# Nanobody replacements at an arginine-bearing helix of a GxxExxY protein

An arginine projected from a helix of the target, a GxxExxY protein from Oxalobacteraceae, offering a binder a positive charge, hydrogen-bond donors and a long stalk to pack against. Leucines and glutamines lined the same helix, with strands and a loop alongside.

Target sequence: MHNAVWYQLECLQIQRAVGNVYQKLGRNLAEADYQQELSAEFTKLGIPYSNFQPSVSVGKQAHKLTHSLPHFICHGVIAVKIKVLPTTQHEHVARVSNFLKTSKSRLAILANFGTQPNATIELITR

Starting nanobody sequence: QVQLVESGGGLVQAGGSLRLSCAASGSTSSNNGMGWYRQAPGKQRELVAAISSRIPPGYADSVKGRFTLSRDNAKNTVYLQMNSLKPEDTAVYYCNVHFSDKYWGQGTQVTVSS

The predicted pose of the binder on its target:
Amino acid sequence: MHNAVWYQLECLQIQRAVGNVYQKLGRNLAEADYQQELSAEFTKLGIPYSNFQPSVSVGKQAHKLTHSLPHFICHGVIAVKIKVLPTTQHEHVARVSNFLKTSKSRLAILANFGTQPNATIELITR
Amino acid sequence: QVQLVESGGGLVQAGGSLRLSCAASGSTSSNNGMGWYRQAPGKQRELVAAISSRIPPGYADSVKGRFTLSRDNAKNTVYLQMNSLKPEDTAVYYCNVHFSDKYWGQGTQVTVSS
Repeated sequence: MHNAVWYQLECLQIQRAVGNVYQKLGRNLAEADYQQELSAEFTKLGIPYSNFQPSVSVGKQAHKLTHSLPHFICHGVIAVKIKVLPTTQHEHVARVSNFLKTSKSRLAILANFGTQPNATIELITR
Repeated sequence: QVQLVESGGGLVQAGGSLRLSCAASGSTSSNNGMGWYRQAPGKQRELVAAISSRIPPGYADSVKGRFTLSRDNAKNTVYLQMNSLKPEDTAVYYCNVHFSDKYWGQGTQVTVSS
């Protein structure tokens, strides 16, 4: 049994937020556009979150670190990562899985705003 | 466009049961979530129970153990079995597909008397 089962309603709230953002913005915008709108939607829906990915980058190593980090931590335990791709790729799932192994988060949602007719999510557990 | 039809509401005595149905029609992504919300007079609409193709059923704390969500993918229908009903469950119940503010049905009234 994965701990993700015990956070089901929290994950479903996040999926609702993702769906609302997709309905408003459509697909294939920049990740920053979705991040900004998703944070507003989390606030609107009463989903507690913190921004995880810093806006400051210094050199190539800082870009590499920022790219691998989630965009949000919701409810203190759910990492949320935004992607804009035609399909969710195996290497992106693997990077999130590795993040979970070294963090306090027990699960992650990979939200892909590049798909149609809706954004898709992948639920990733440790 | 998606159309939603809620049914199964009514008047029931406390401790009783009702089964709500939500049928969705129209062009949808088959893997998006469906859920039940309720709104009592003068209150905000709240999420009661939901399910998606990726996430198992989840329930609000106020209904855990009493309400059971099920899904019939062939009929594109979600059911909410409500047991051990209490007067505080009185509300208009709405289903929602795609977890979106855009697609709401008319709702179905549930009234629980003491």

All structures and binding effects described here were computed, not measured.

At the start, the binder's Tyr37 hydrogen-bonded to target Arg16, its Phe99 lay against that arginine, and its Asp101 formed a salt bridge with it. The binder's CDR2 loop spanned the helix and a neighbouring strand. Each variant was made from, and compared with, the best design so far, called the template.

## Phenylalanine 99 to histidine, aspartate 101 to tyrosine

Carrying these two CDR3 replacements, the binder was predicted to be far weaker than the template. Binder Phe99 had packed against target Leu12 and Arg16, while Asp101 had paired with target Arg16 and Lys44. The variant could not be placed reliably. Losing hydrophobic surface, negative charge or both may have been responsible.

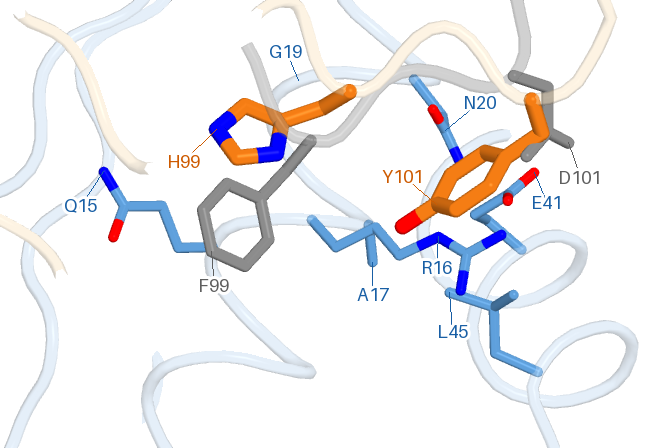
Phenylalanine 99 to histidine and aspartate 101 to tyrosine, overlaid on the template's pose near target Arg16 and Glu41, with old side chains gray, new ones orange and target residues blue. Here and below, any dashes link polar atoms that lie close in one sampled model; the text follows the consensus of the predictions, so the two can differ.

## Serine 29 to histidine, serine 52 to threonine, isoleucine 55 to threonine

This triple variant, modelled with the target, seemed a far weaker binder and had no dependable pose. In CDR2, Ser52 had hydrogen-bonded to target Gln15, and Ile55 had nestled among target Gln8, Cys11, Leu12, Gln15 and Ile121. CDR1's Ser29 had only grazed target Asn118. Threonine perhaps filled the isoleucine's place poorly, although its effect was not isolated.

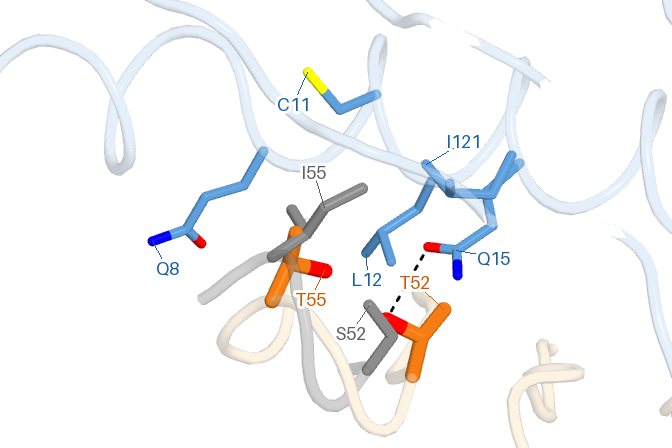
Isoleucine 55 and serine 52 to threonine, beside target Leu12, Gln15 and Ile121.

## Isoleucine 55 to serine, proline 57 to alanine

For this CDR2 variant, binding was expected to be far weaker than the template's. No convincing complex emerged. Serine lacked most of the nonpolar bulk that binder Ile55 had set against the helix. Binder Pro57 had scarcely reached target Gln8, but its ring may have stiffened the loop.

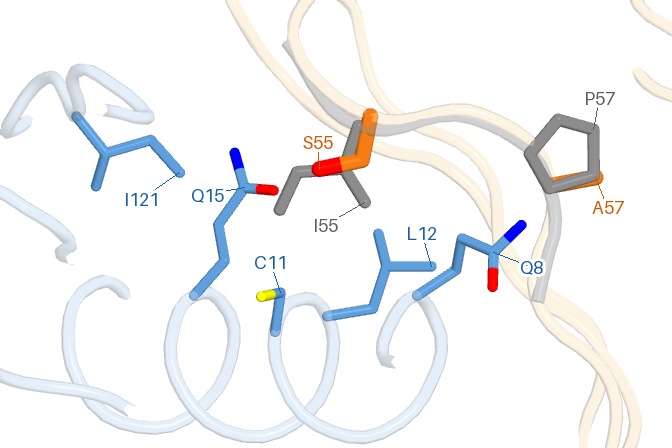
Isoleucine 55 to serine and proline 57 to alanine, overlaid on the template's pose near target Gln8 and Leu12.

## Asparagine 32 to threonine, glycine 58 to arginine

For this pair, the predicted binding verdict was strongly unfavorable, and the pose was uncertain. CDR1's Asn32 had hydrogen-bonded to target Asn118, which the shorter threonine might not reach. CDR2's Gly58 had skimmed target Gln8, Leu9 and Leu12, where a long, charged arginine could have been hard to accommodate.

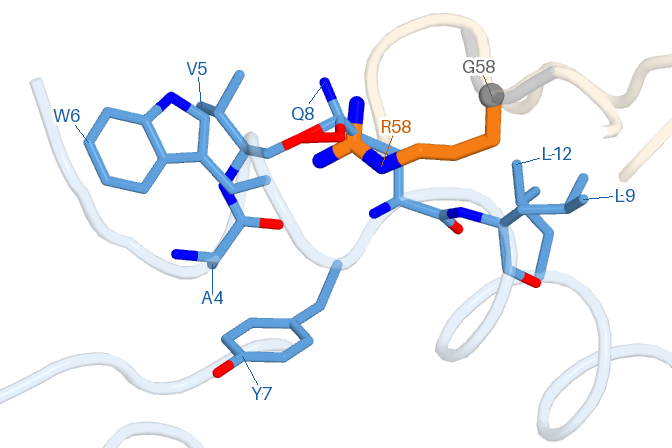
Glycine 58 to arginine, overlaid on the template's pose near target Gln8, Leu9 and Leu12.

## Glycine 58 to arginine, serine 100 to alanine, tyrosine 103 to phenylalanine

These replacements greatly weakened predicted binding and left no trustworthy pose. In CDR3, alanine removed the Ser100 hydroxyl that had bonded to target Gln23, a residue that binder Tyr103 had only brushed. Arginine at binder position 58 again came under suspicion, but again it had company.

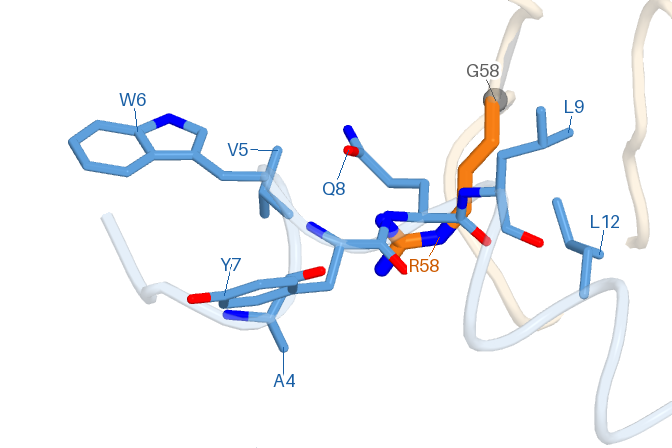
Glycine 58 to arginine, laid onto the template's pose beside target Gln8 and Leu9.

## Isoleucine 55 to valine, glycine 58 to leucine

Carrying these CDR2 replacements, the binder was computed to be far weaker than the template, with its placement unresolved. Both new side chains were nonpolar, so hydrophobicity alone seemed insufficient. Valine may have underfilled the space by target Cys11 and Leu12, or leucine may have crowded the helix.

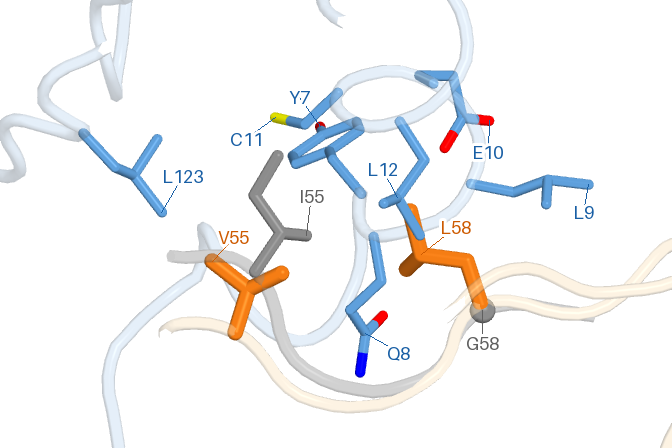
Isoleucine 55 to valine and glycine 58 to leucine, overlaid on the template's pose near target Gln8, Cys11 and Leu12.

## Serine 29 to glycine, serine 52 to alanine, serine 100 to tryptophan

Modelled in complex, this variant seemed a far weaker binder. It removed a serine from each CDR, including the hydrogen-bond partners of target Gln15 and Gln23. Those losses or tryptophan's bulk could have mattered, but no reliable structure distinguished them.

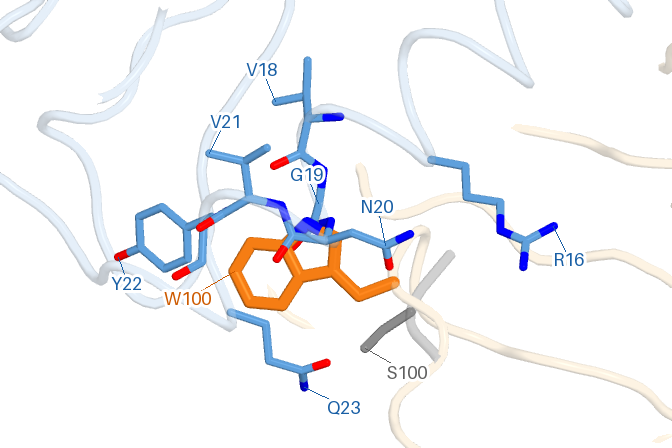
Serine 100 to tryptophan, overlaid on the template's pose near target Gly19 and Gln23.

## Serine 29 to isoleucine, phenylalanine 99 to lysine

For this double variant, expected binding fell far below the template's, and no clear pose emerged. Binder Ser29 had been peripheral, whereas Phe99 had rested on target Leu12 and Arg16. Lysine there would have brought a positive charge close to the arginine, plausibly causing repulsion.

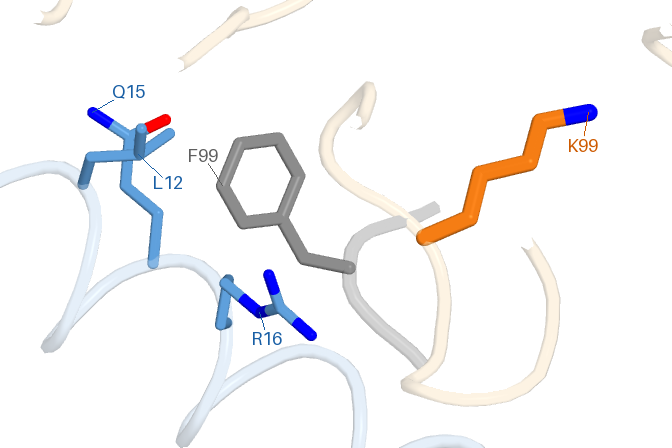
Phenylalanine 99 to lysine, beside target Leu12, Gln15 and Arg16.

## Histidine 98 to alanine, phenylalanine 99 to glutamate

For this CDR3 pair, the predicted binding verdict was strongly favorable, and the variant became the template. Binder His98 had made no lasting contact, but Ala98 packed against target Gln15. Binder Glu99 lay against target Asn118, rather than the Leu12 and Arg16 that phenylalanine had touched.

The whole pose shifted. Binder Leu47 gained contact with target Leu12 and binder Ala50 with target Gln8, while binder Ser52 switched its hydrogen bond from target Gln15 to Gln8. Binder Arg54 lost its salt bridge to target Glu122, and binder Ile55 left target Cys11. The small alanine may have let CDR3 settle differently, though neither replacement could be credited alone.

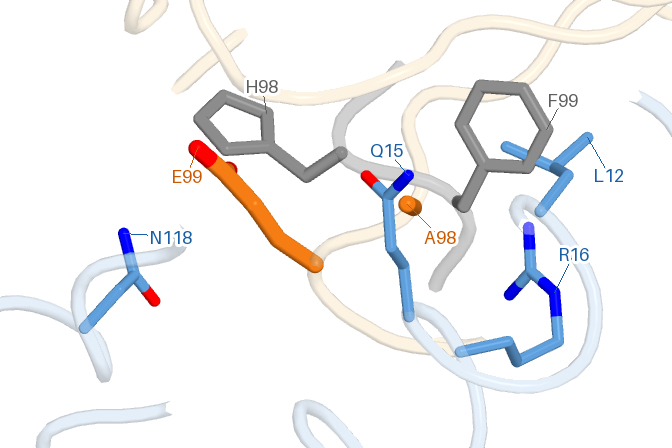
Histidine 98 to alanine and phenylalanine 99 to glutamate, with the old binder laid onto the new pose near target Gln15, Arg16 and Asn118.

## Glycine 33 to lysine, isoleucine 51 to glycine, isoleucine 55 to tyrosine

These replacements sharply weakened predicted binding, leaving the new contacts unknown. Binder Ile55 had by now been sitting against target Trp6, Gln8 and Leu107, where tyrosine may have been too large. Binder Gly33 and Ile51 had hardly touched the helix, but lysine could have crowded it and glycine could have loosened CDR2.

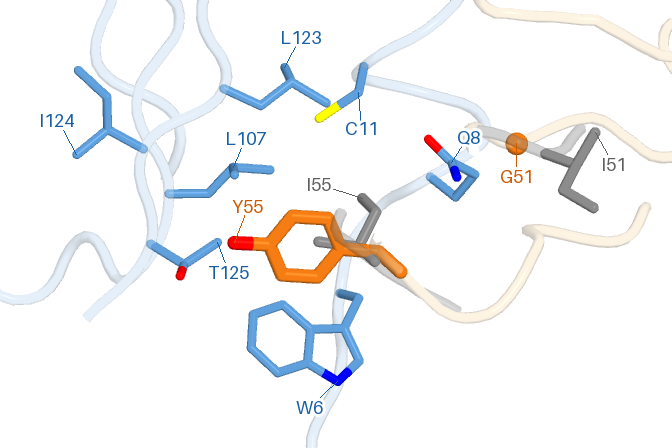
Isoleucine 55 to tyrosine and isoleucine 51 to glycine, overlaid on the template's pose near target Trp6, Gln8 and Leu107.

## Asparagine 31 to aspartate, tyrosine 59 to tryptophan, serine 100 to proline

Carrying these three replacements, the binder was predicted to be far weaker and could not be positioned with confidence. Binder Asn31 and Tyr59 had made only glancing contacts, but the Ser100 backbone had hydrogen-bonded to target Arg16. Proline's constrained ring may have distorted that stretch of CDR3.

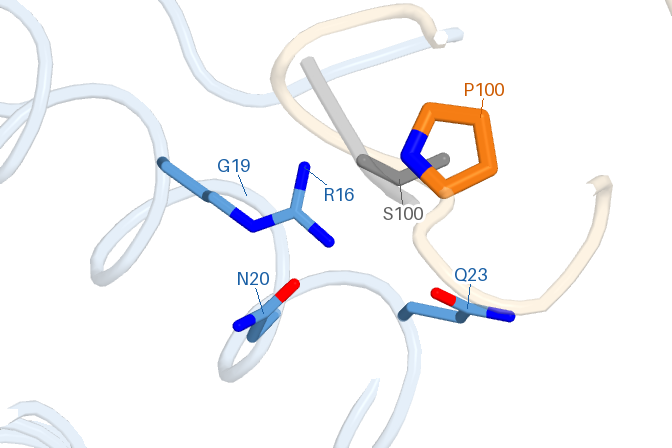
Serine 100 to proline, beside target Arg16, Asn20 and Gln23.

## Serine 52 to glycine, tyrosine 59 to phenylalanine, aspartate 101 to threonine

For this variant, binding was expected to be far weaker, with no credible pose. Glycine removed the side chain bonded to target Gln8, and threonine removed the charge paired with target Arg16. Either seemed a likelier cause than the change at binder Tyr59, which had merely brushed target Leu9.

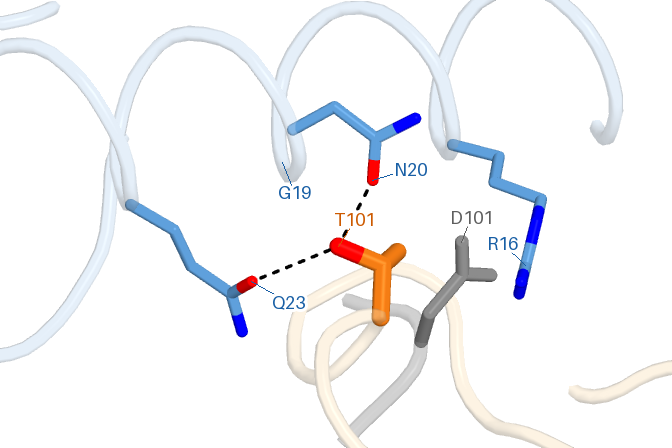
Aspartate 101 to threonine, beside target Arg16 and Asn20.

## Asparagine 32 to tyrosine, arginine 54 to glycine, isoleucine 55 to leucine

This triple variant, modelled with the target, seemed a stronger binder and became the template. CDR1's Asn32 had been making little contact, whereas Tyr32 spread across target Gln15, Gly19, Asn118, Ala119 and Ile121 and hydrogen-bonded to the Ala119 backbone. A broad ring with a polar tip apparently suited this junction of helix, loop and strand.

Binder Gly54 gave up the arginine's contact with target Leu123. Binder Leu55 reached that residue instead of target Leu107, stayed against target Trp6 and Gln8, and bonded to Gln8 through its own backbone. Elsewhere, binder Asn31 met target Ile121, binder Glu99 hydrogen-bonded to target Asn118, and binder Asp101 traded its salt bridge with target Arg16 for packing. The three replacements' contributions were not separated.

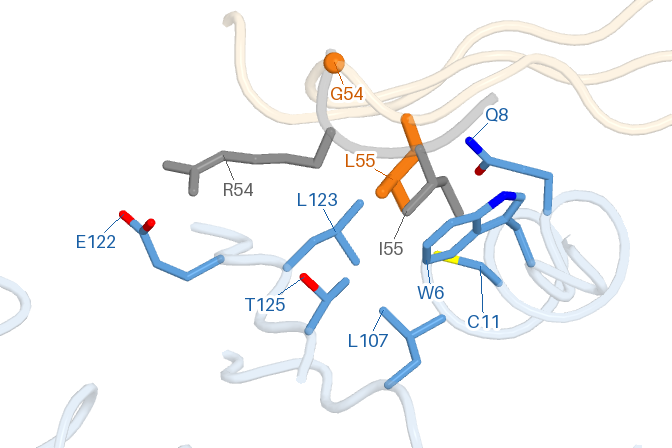
Isoleucine 55 to leucine and arginine 54 to glycine, near target Trp6, Gln8 and Leu123.

## Methionine 34 to valine

For methionine 34 to valine, the predicted binding verdict was favorable, and the replacement was carried forward. Both side chains at this CDR1 position only grazed target Leu12, so direct contacts did not explain the gain. Binder Leu55 picked up target Leu107, suggesting an indirect adjustment of the loops.

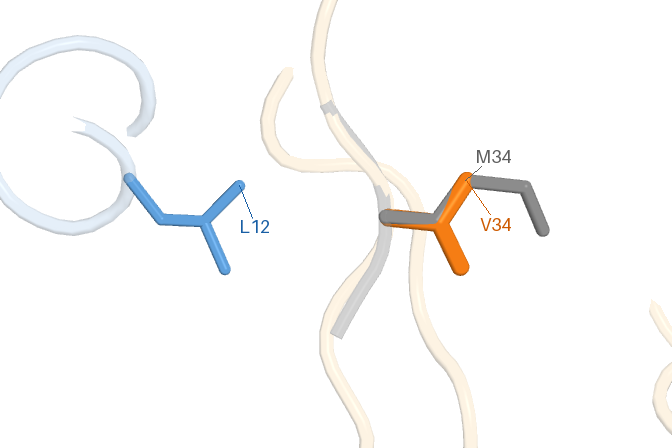
Methionine 34 to valine, near target Leu12.

## Glycine 33 to serine

Glycine 33 to serine weakened predicted binding, so the template stayed. The glycine backbone had hydrogen-bonded to target Gln15, and serine also bonded to it. However, binder Asn31 lost a hydrogen bond to the target's Ile121 backbone, and binder Tyr32 lost its packing against target Gln15 and Asn118. The added side chain seemingly displaced its CDR1 neighbours, outweighing a new contact between binder Leu55 and target Cys11.

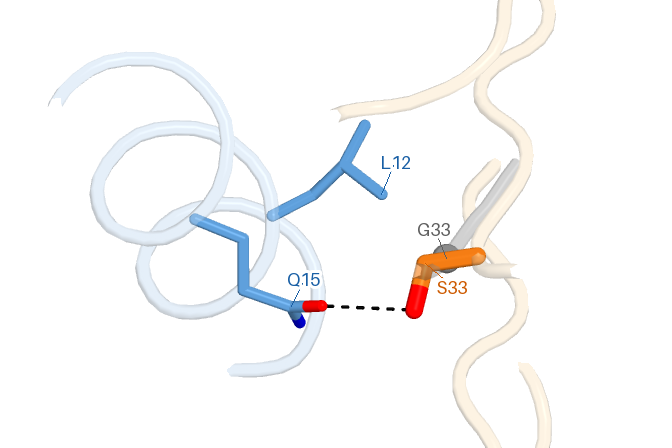
Glycine 33 to serine, beside target Leu12 and Gln15.

## Glycine 58 to aspartate, alanine 98 to tyrosine

Carrying this pair, the binder was predicted to be far weaker and lacked a reliable pose. Binder Ala98 had fitted against target Leu12 and Gln15, with its backbone bonded to target Arg16, probably leaving little room for tyrosine. Aspartate also added bulk and charge where binder Gly58 had skirted target Gln8 and Leu9.

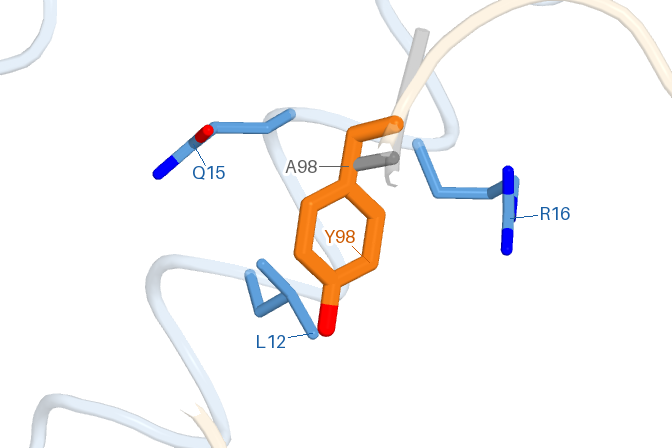
Alanine 98 to tyrosine, overlaid on the template's pose near target Leu12, Gln15 and Arg16.

## Serine 52 to histidine

For the serine 52 to histidine variant, binding was expected to be weaker than the template's. In that template, binder Ser52 was again hydrogen-bonded to target Gln15. Histidine kept this bond, added one to the target's Gln8 backbone, and packed against target Gln8, Cys11, Leu12 and Leu123. Binder Ala50 also reached target Gln8. Yet binder Leu55 lost target Gln8 and Leu107, and binder Tyr32 lost target Asn118. The ring apparently won its contacts at the expense of more useful ones.

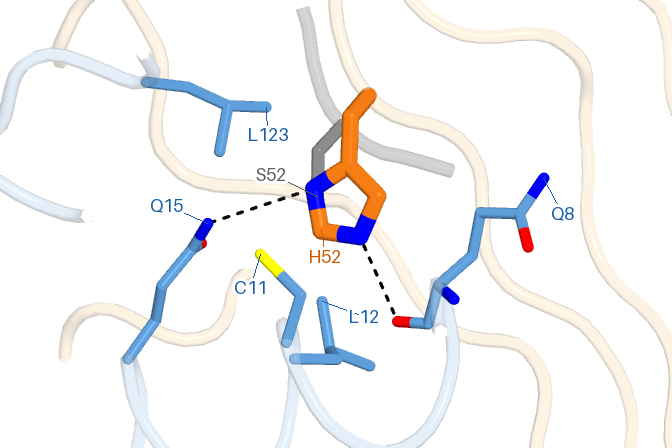
Serine 52 to histidine, among target Gln8, Cys11, Leu12, Gln15 and Leu123.

## The resulting design and what the target wants

The best design combined asparagine 32 to tyrosine, methionine 34 to valine, arginine 54 to glycine, isoleucine 55 to leucine, histidine 98 to alanine and phenylalanine 99 to glutamate. Its interface was modelled with confidence, and its predicted binding was far stronger than the starting nanobody's.

Final sequence: QVQLVESGGGLVQAGGSLRLSCAASGSTSSNYGVGWYRQAPGKQRELVAAISSGLPPGYADSVKGRFTLSRDNAKNTVYLQMNSLKPEDTAVYYCNVAESDKYWGQGTQVTVSS

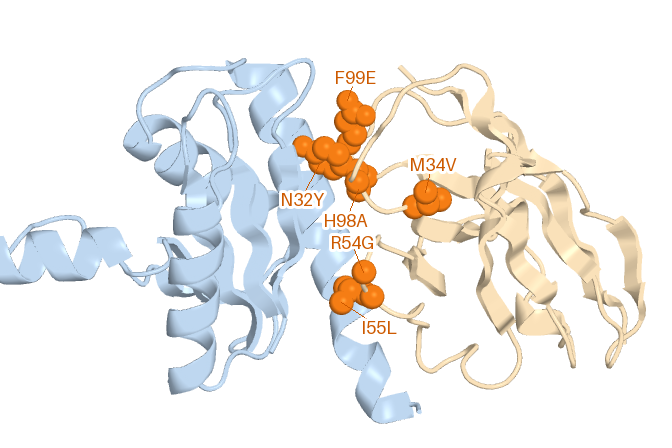
The final complex, with the target pale blue, the binder pale orange and side chains that differ from the start as orange spheres.

The predictions favored surrounding target Arg16 with hydrogen bonds, from binder Tyr37 and Asn96 and the backbone at positions 97, 98 and 100, with Asp101 packed alongside. They favored a small side chain at binder position 98, together with glutamate at 99 facing target Asn118.

In the favored CDR1, Tyr32 bridged the target's helix and loop, Asn31 bonded to its strand, and valine was preferred to methionine at 34. Binder Gly33 and Ser52 held target Gln15 while taking little space. Aliphatic side chains covered the target's leucines, with binder Leu47 and Ala50 on target Leu9 and Leu12, and binder Leu55 on target Leu107 and Leu123.

The clearest replacements to avoid were serine at binder position 33 and histidine at 52, each tested alone. With less certainty, because other replacements accompanied them, the predictions disfavored smaller or aromatic residues at 55, replacing Gly58, bulk at 98, histidine or lysine at 99, proline at 100 and losing Asp101.